Mutating a minibinder against restriction endonuclease subunit S

This site on restriction endonuclease subunit S from Enterococcus posed a problem of mixed chemistry. Aromatic rings and aliphatic side chains, which favor burial, lay beside charged and polar groups, which give up their water only at a cost. A 66-residue minibinder had to accommodate both. All structures and effects on binding described here were computed from a model of the interface, and none was measured.

Target sequence: MMNSDFMDTLLDGVEVEWVPLNKVVKTVTAPTKVKKEIYREKGKIPIIDQGITFIAGYTDEDLEPVNEDDYIVFGDHSEHIKYVDFAFIQGADGLKILKSKFANTKYVYYAFVNFYQKELNYKRHWSSAKETLIPIPCPDNPEKSVLLQSFK

Starting binder sequence: MTKQEKFLEIAKYFKENPEAYKALMKAMYGVEASDPNLANISILALIMLNKGKTAEDVKKMAKEAQ

In silico complex, binder last:
Amino acid sequence: MMNSDFMDTLLDGVEVEWVPLNKVVKTVTAPTKVKKEIYREKGKIPIIDQGITFIAGYTDEDLEPVNEDDYIVFGDHSEHIKYVDFAFIQGADGLKILKSKFANTKYVYYAFVNFYQKELNYKRHWSSAKETLIPIPCPDNPEKSVLLQSFK
Amino acid sequence: MTKQEKFLEIAKYFKENPEAYKALMKAMYGVEASDPNLANISILALIMLNKGKTAEDVKKMAKEAQ
Repeated sequence: MMNSDFMDTLLDGVEVEWVPLNKVVKTVTAPTKVKKEIYREKGKIPIIDQGITFIAGYTDEDLEPVNEDDYIVFGDHSEHIKYVDFAFIQGADGLKILKSKFANTKYVYYAFVNFYQKELNYKRHWSSAKETLIPIPCPDNPEKSVLLQSFK
Repeated sequence: MTKQEKFLEIAKYFKENPEAYKALMKAMYGVEASDPNLANISILALIMLNKGKTAEDVKKMAKEAQ
């Protein structure tokens, strides 16, 4: 059990707030979903699914994508976490597409990757994952960090 | 030690030792960094934690970079 007030006082002079992920991000609904029969090795738009391969395939079908933006993509069953900054087609059910409401999305991605505790069983995991505590630096905006600008 | 505690220990080290932060930014990324704010500190601490580094590891790396 984790209490955000507990962690706020752990280190003198370090001012971060530990916030549940679901209060930092919002979910985005993909307009189109495709099955594996659609996947090709090449095409005009990439497909993201729950698999470990970053881009699962491509399609030339005239389908409405998730618009180009910064996203965190969580596999509800696979527990894989991907950072996606391009337009894509959702390839499977059970994908959680997340966008940060106020902090830099790439910062939230690294925090989520570090602090999420994988359950490693077959079920839907978002109910647990959404409660992951993310450190938010209260006095400063992490979007303006030189490190994020130069990070690859 | 929990990951949260490891994160905070690394963050505290950079806050107390801005020259260590700058040395690591230069060694790792070729960046001549200014004095770090809490957001800068938090980002590098997350990167170190993602690489599996403890605060003790980070101290050693920073001393070797100076």

In the starting model, Phe7 on the binder's first helix lay against target Trp18, Phe115 and Pro135. On its third helix, Leu46 and Leu49 together covered target Tyr107, Ala111, Asn114 and Phe115. This design was the initial running best.

With asparagine 40 to histidine, the binder was predicted to grip the target about as well as before. On the third helix, Asn40 had donated or accepted a hydrogen bond with target Ser145, whereas the histidine ring rested against target Leu147. Other contacts came and went, so gains may have balanced losses. The starting design remained the running best.

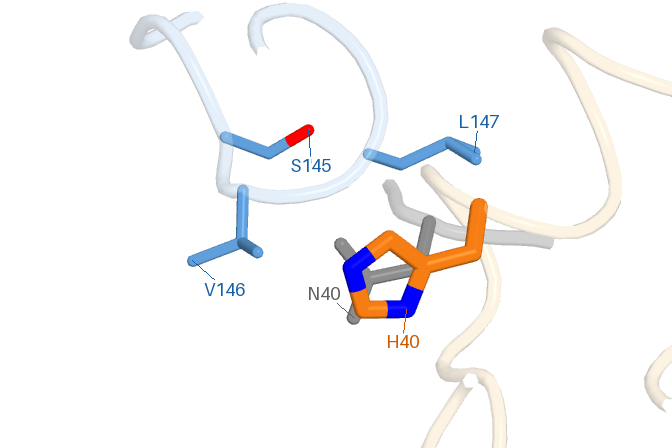
Asparagine 40 to histidine is shown with the old side chain in gray, the new one in orange, and target Ser145, Val146 and Leu147 in blue. Each close-up shows one of several predicted models, with close polar atoms joined by dashes; the text goes by what most predictions agree on, which may be fewer bonds.

As far as predicted binding went, leucine 49 to histidine was detrimental. Leu49, late in the third helix, had lain against target Asn114 and Phe115, and the variant could not be placed reliably on the target. A polar imidazole was probably a poorer partner for that phenyl ring. Leucine stayed.

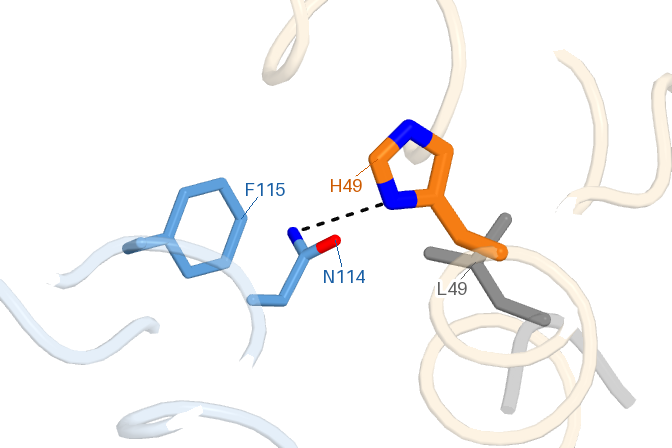
Leucine 49 to histidine is shown beside target Asn114 and Phe115.

Alanine 39 to tyrosine was neutral for modelled binding. Early in the third helix, Ala39 had touched target Asp140 and Pro142, while tyrosine reached target Pro137 and Phe151 as the binder shifted. The new ring contacts may have been offset by losses elsewhere, including that between binder Leu8 and target Trp18. The mutation was not kept.

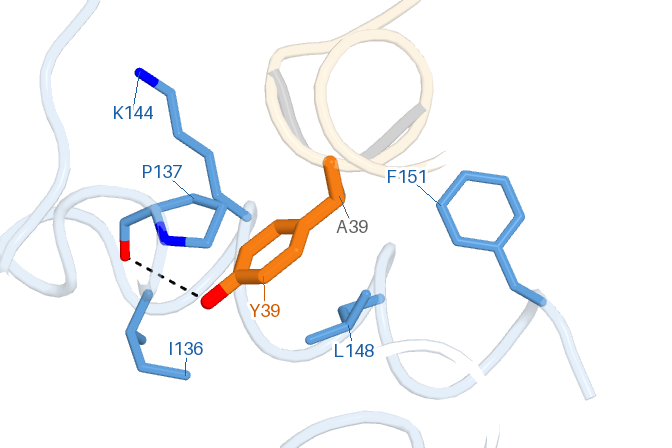
Alanine 39 to tyrosine is shown near target Pro137, Leu148 and Phe151, with the old binder laid onto the new pose.

If the binder took on leucine 46 to methionine, its engagement with the target was expected to be preserved. Leu46 had met target Tyr107, Ala111 and Phe115, with a backbone hydrogen bond to Asn114. The longer, more flexible methionine kept these and added packing against target Tyr110, Asn114 and Pro135. However, binder Phe7 lost target Phe115, among other changes that perhaps cancelled the gain. The running best was unchanged.

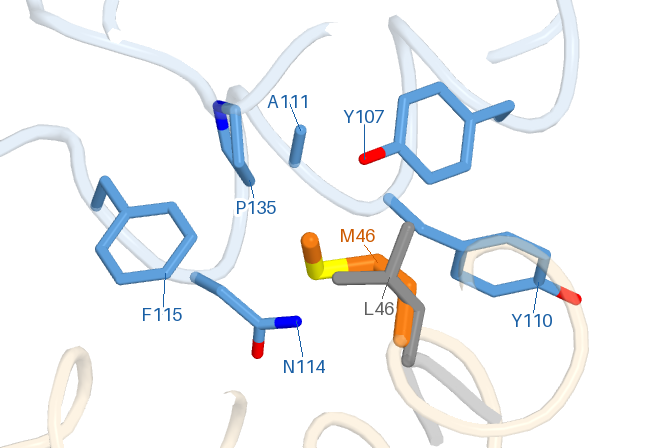
Leucine 46 to methionine is shown among target Tyr107, Tyr110, Phe115 and Pro135.

With leucine 46 to isoleucine, the binder's computed grip was about the same. Isoleucine kept leucine's three packing partners and added target Tyr110, but the backbone hydrogen bond to target Asn114 disappeared. In the starting design, this position seemed to tolerate several nonpolar shapes. Leucine was retained.

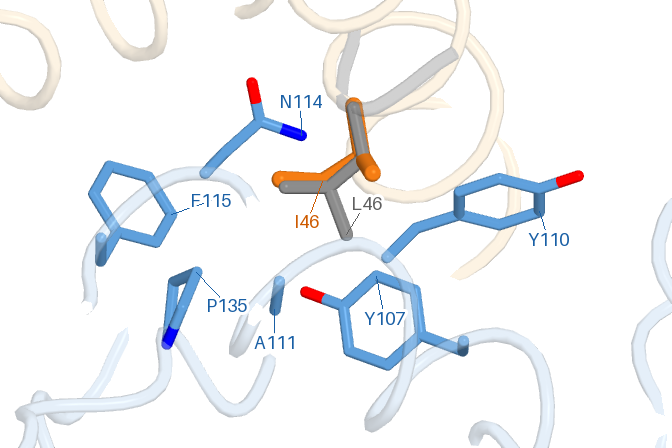
Leucine 46 to isoleucine is shown among target Tyr107, Tyr110, Ala111 and Phe115.

For binding the target, alanine 39 to glycine was predicted to be beneficial. Alanine's contacts with target Asp140 and Pro142 gave way to a glancing touch on Pro137. The binder shifted, bringing its Ile47 against target Tyr110, while its Met25 and Tyr29 left target Leu147. Removing the methyl group may have let the helix settle more comfortably, though the contacts alone did not explain the gain. This variant became the running best.

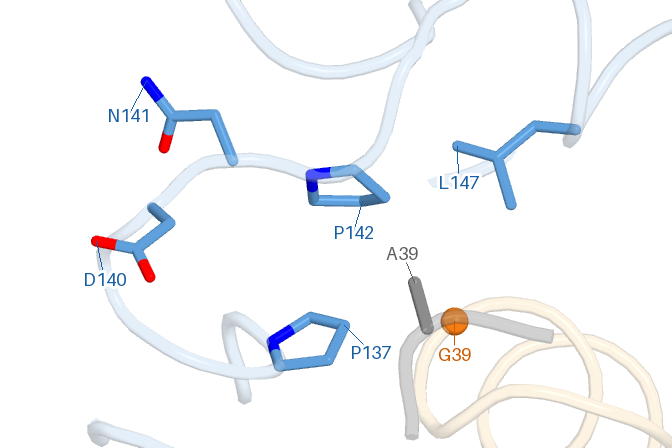
Alanine 39 to glycine is shown near target Pro137, Asp140 and Pro142.

Lysine 15 to leucine was strongly unfavorable for predicted binding. On the first helix, Lys15 had touched target Gly13 and hydrogen-bonded to its backbone. Leucine's side chain cannot donate such a bond, which may explain why no convincing complex emerged. Lysine was kept.

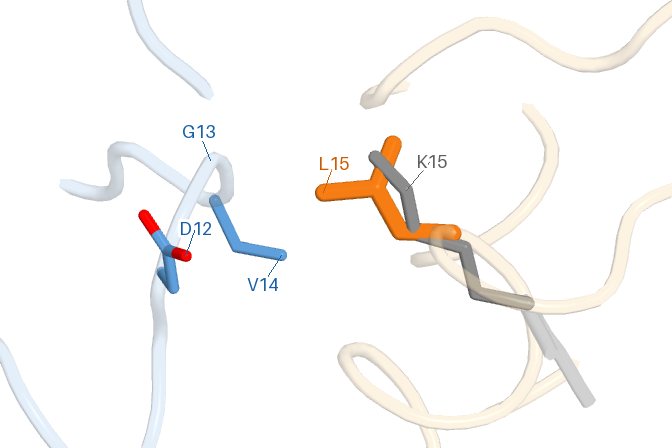
Lysine 15 to leucine is shown beside target Asp12, Gly13 and Val14.

If the binder took on lysine 12 to methionine, its engagement was expected to be severely impaired. Lys12, also on the first helix, had only grazed target Leu11, Asp12 and Val14, yet the variant's placement became uncertain. Such light contacts did not account for so large an effect, although losing a positive charge near the aspartate might have contributed. The mutation was dropped.

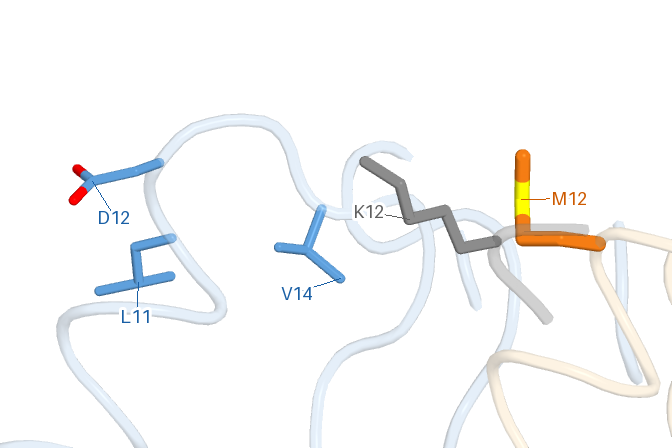
Lysine 12 to methionine is shown beside target Leu11, Asp12 and Val14.

With leucine 46 to isoleucine, now made alongside Gly39, the binder was predicted to grip worse. Leu46 had been nestled among target Tyr107, Tyr110, Ala111 and Phe115, and the isoleucine variant had no dependable binding arrangement. The same mutation had been neutral earlier, so the shifted helix perhaps left less room for a side chain that branches next to the backbone. Leucine stayed.

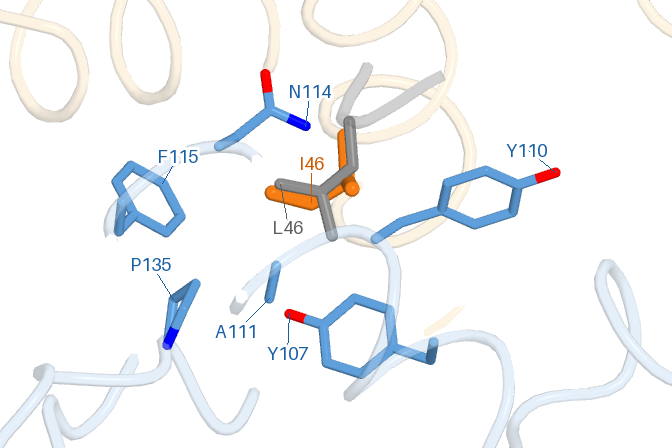
Leucine 46 to isoleucine is shown with target Tyr107, Tyr110, Asn114 and Phe115.

As far as modelled binding went, asparagine 50 to lysine was beneficial. On the third helix, Asn50 had offered only a backbone hydrogen bond to target Asn114. Lysine kept that bond and also lay against target Tyr110 and Val113. Its long methylene chain can cover nonpolar surface while its charged tip stays in water, a plausible source of the gain. The running best now carried Gly39 and Lys50.

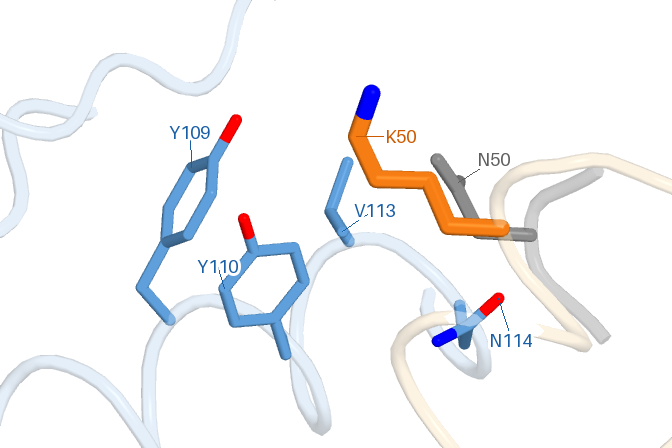
Asparagine 50 to lysine is shown beside target Tyr110, Val113 and Asn114.

Phenylalanine 7 to leucine was highly unfavorable for computed binding. The phenyl ring had joined the first helix to target Trp18, Phe115 and Pro135, and without it the binder could not be positioned with confidence. Leucine is also hydrophobic, so the ring's size and flat face probably mattered. The running best stood.

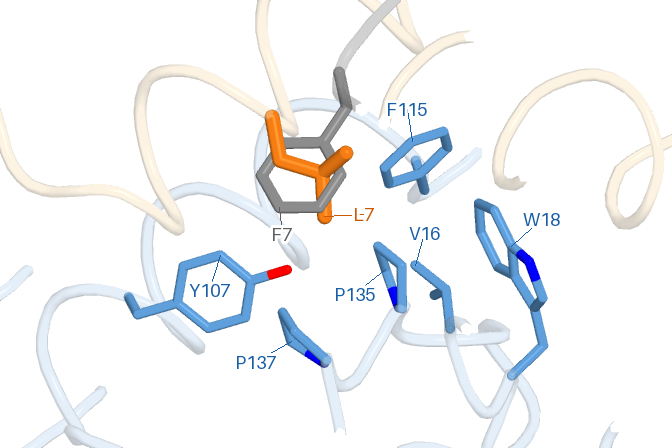
Phenylalanine 7 to leucine is shown among target Trp18, Phe115 and Pro135.

If the binder took on phenylalanine 7 to alanine, its engagement was predicted to be greatly impaired. Again no reliable complex was obtained. A lone methyl group presumably could not span target Trp18, Phe115 and Pro135 as the ring had, in keeping with the leucine result. Phenylalanine was retained.

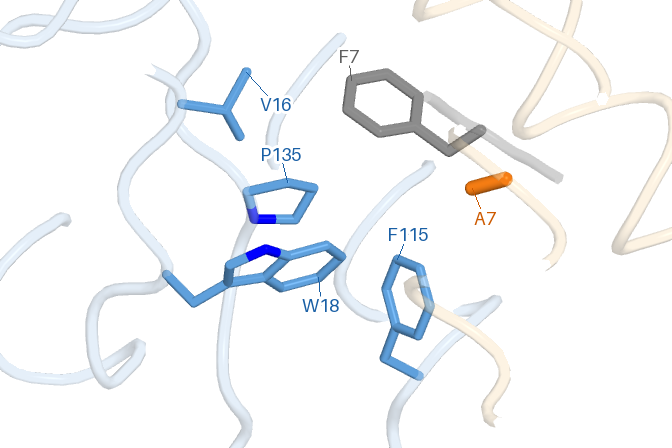
Phenylalanine 7 to alanine is shown among target Val16, Trp18, Phe115 and Pro135.

With leucine 49 to tyrosine, the binder's modelled grip was far worse. Leucine's fit against target Asn114 and Phe115 gave way to an uncertain placement. Since histidine had also done poorly, this spot seemed to suit an aliphatic side chain better than a rigid ring bearing polar atoms. The variant was set aside.

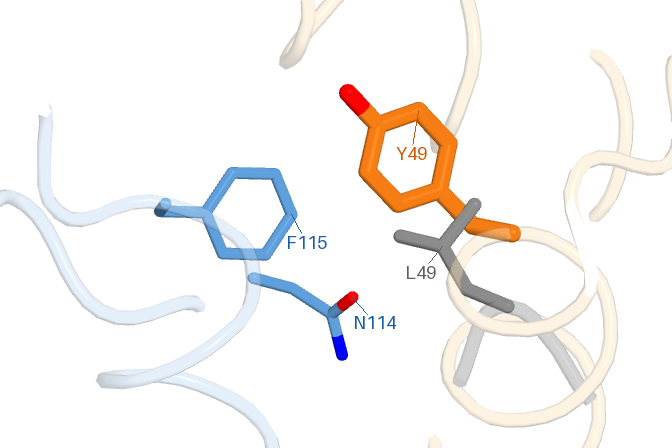
Leucine 49 to tyrosine is shown beside target Asn114 and Phe115.

In terms of predicted binding, leucine 46 to methionine, this time alongside Gly39 and Lys50, was very detrimental. Methionine kept all of leucine's partners and the backbone hydrogen bond, and added packing against target Asn114 and Pro135, so the contacts did not explain the decline. As with isoleucine, a mutation tolerated in the starting design became costly in a later one. Leucine remained.

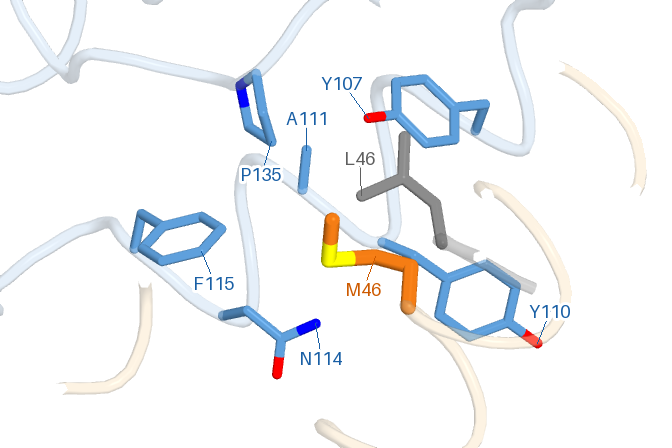
Leucine 46 to methionine is shown with target Tyr107, Tyr110, Asn114 and Pro135.

Lysine 50 to leucine was strongly unfavorable for modelled binding. Lysine had lain along target Tyr110 and Val113, whereas the leucine variant found no well-defined position. Nonpolar character alone was apparently insufficient, and lysine's reach, unbranched shape or charge may have been needed. Lysine was kept.

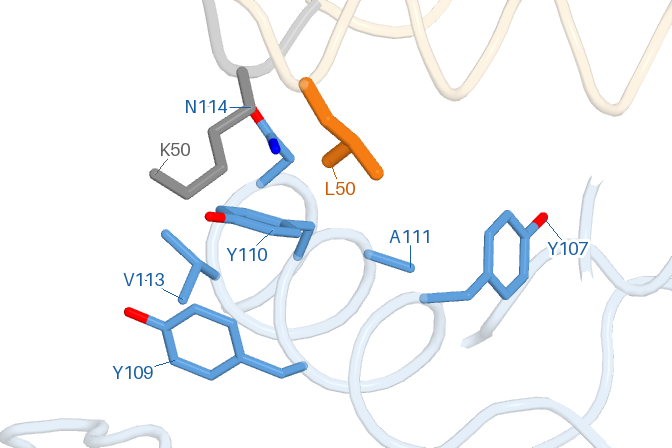
Lysine 50 to leucine is shown near target Tyr110, Val113 and Asn114.

If the binder took on isoleucine 43 to histidine, its engagement was expected to be greatly enhanced. On the third helix, Ile43 had contacted target Tyr107, Tyr110 and Leu148. Histidine kept Tyr107 and exchanged the others for target Lys106 and Phe151. A flat, polar ring may have suited this meeting of two aromatic residues and a lysine better than an aliphatic group did. His43 joined Gly39 and Lys50 in the running best.

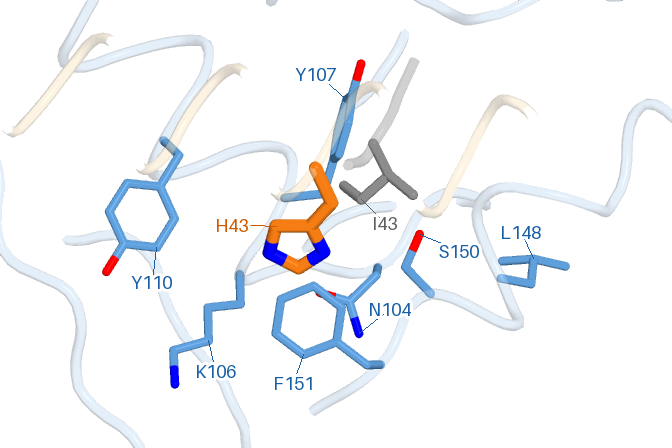
Isoleucine 43 to histidine is shown among target Lys106, Tyr107, Tyr110, Leu148 and Phe151.

With alanine 11 to glycine, the binder was predicted to grip about the same. On the first helix, Ala11 had rested against target Val14, which glycine scarcely reached. That small methyl contact appeared to contribute little, and the mutation was not carried forward.

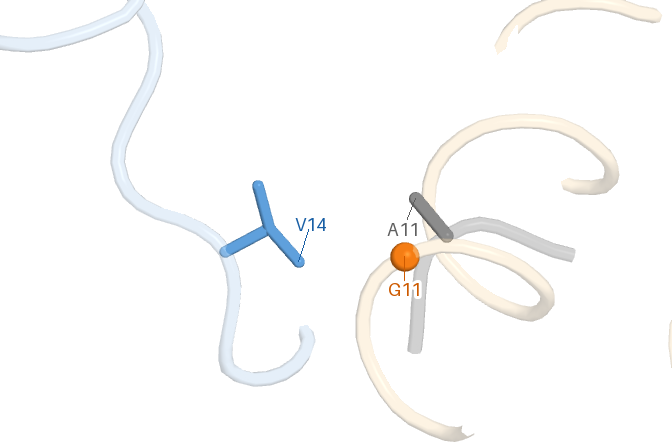
Alanine 11 to glycine is shown beside target Val14.

The best design overall combined alanine 39 to glycine, isoleucine 43 to histidine and asparagine 50 to lysine. It was predicted to bind far better than the starting design, and its interface was modelled with confidence.

Final binder sequence: MTKQEKFLEIAKYFKENPEAYKALMKAMYGVEASDPNLGNISHLALIMLKKGKTAEDVKKMAKEAQ

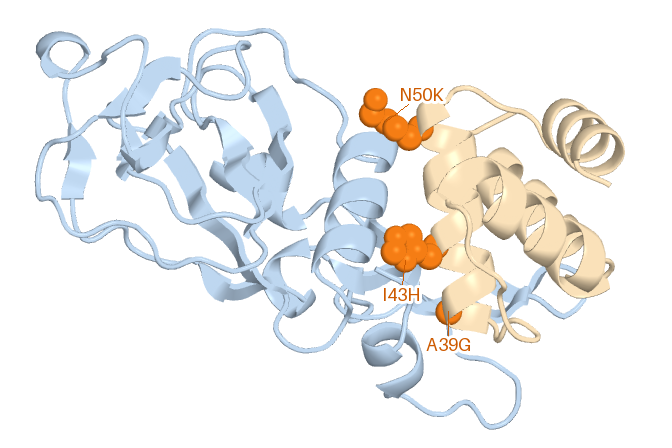
The whole final complex is shown with the target in pale blue, the binder in pale orange, and the side chains that differ from the start as orange spheres.

Taken together, the predictions favored an interface carried by the binder's first and third helices. On the first, they favored phenylalanine at position 7 against target Trp18, Phe115 and Pro135, with lysines at 12 and 15 beside the target loop containing Asp12 and Gly13. On the third, they favored glycine at 39, histidine at 43 against target Lys106, Tyr107 and Phe151, leucines at 46 and 49 around target Phe115, and a long lysine at 50 across target Tyr110 and Val113.

The predictions argued against shrinking binder Phe7, replacing any of those three lysines with a nonpolar residue, or putting a polar ring at 49. They also disfavored reshaping Leu46 in designs that carried Gly39, even where the replacement touched more of the target.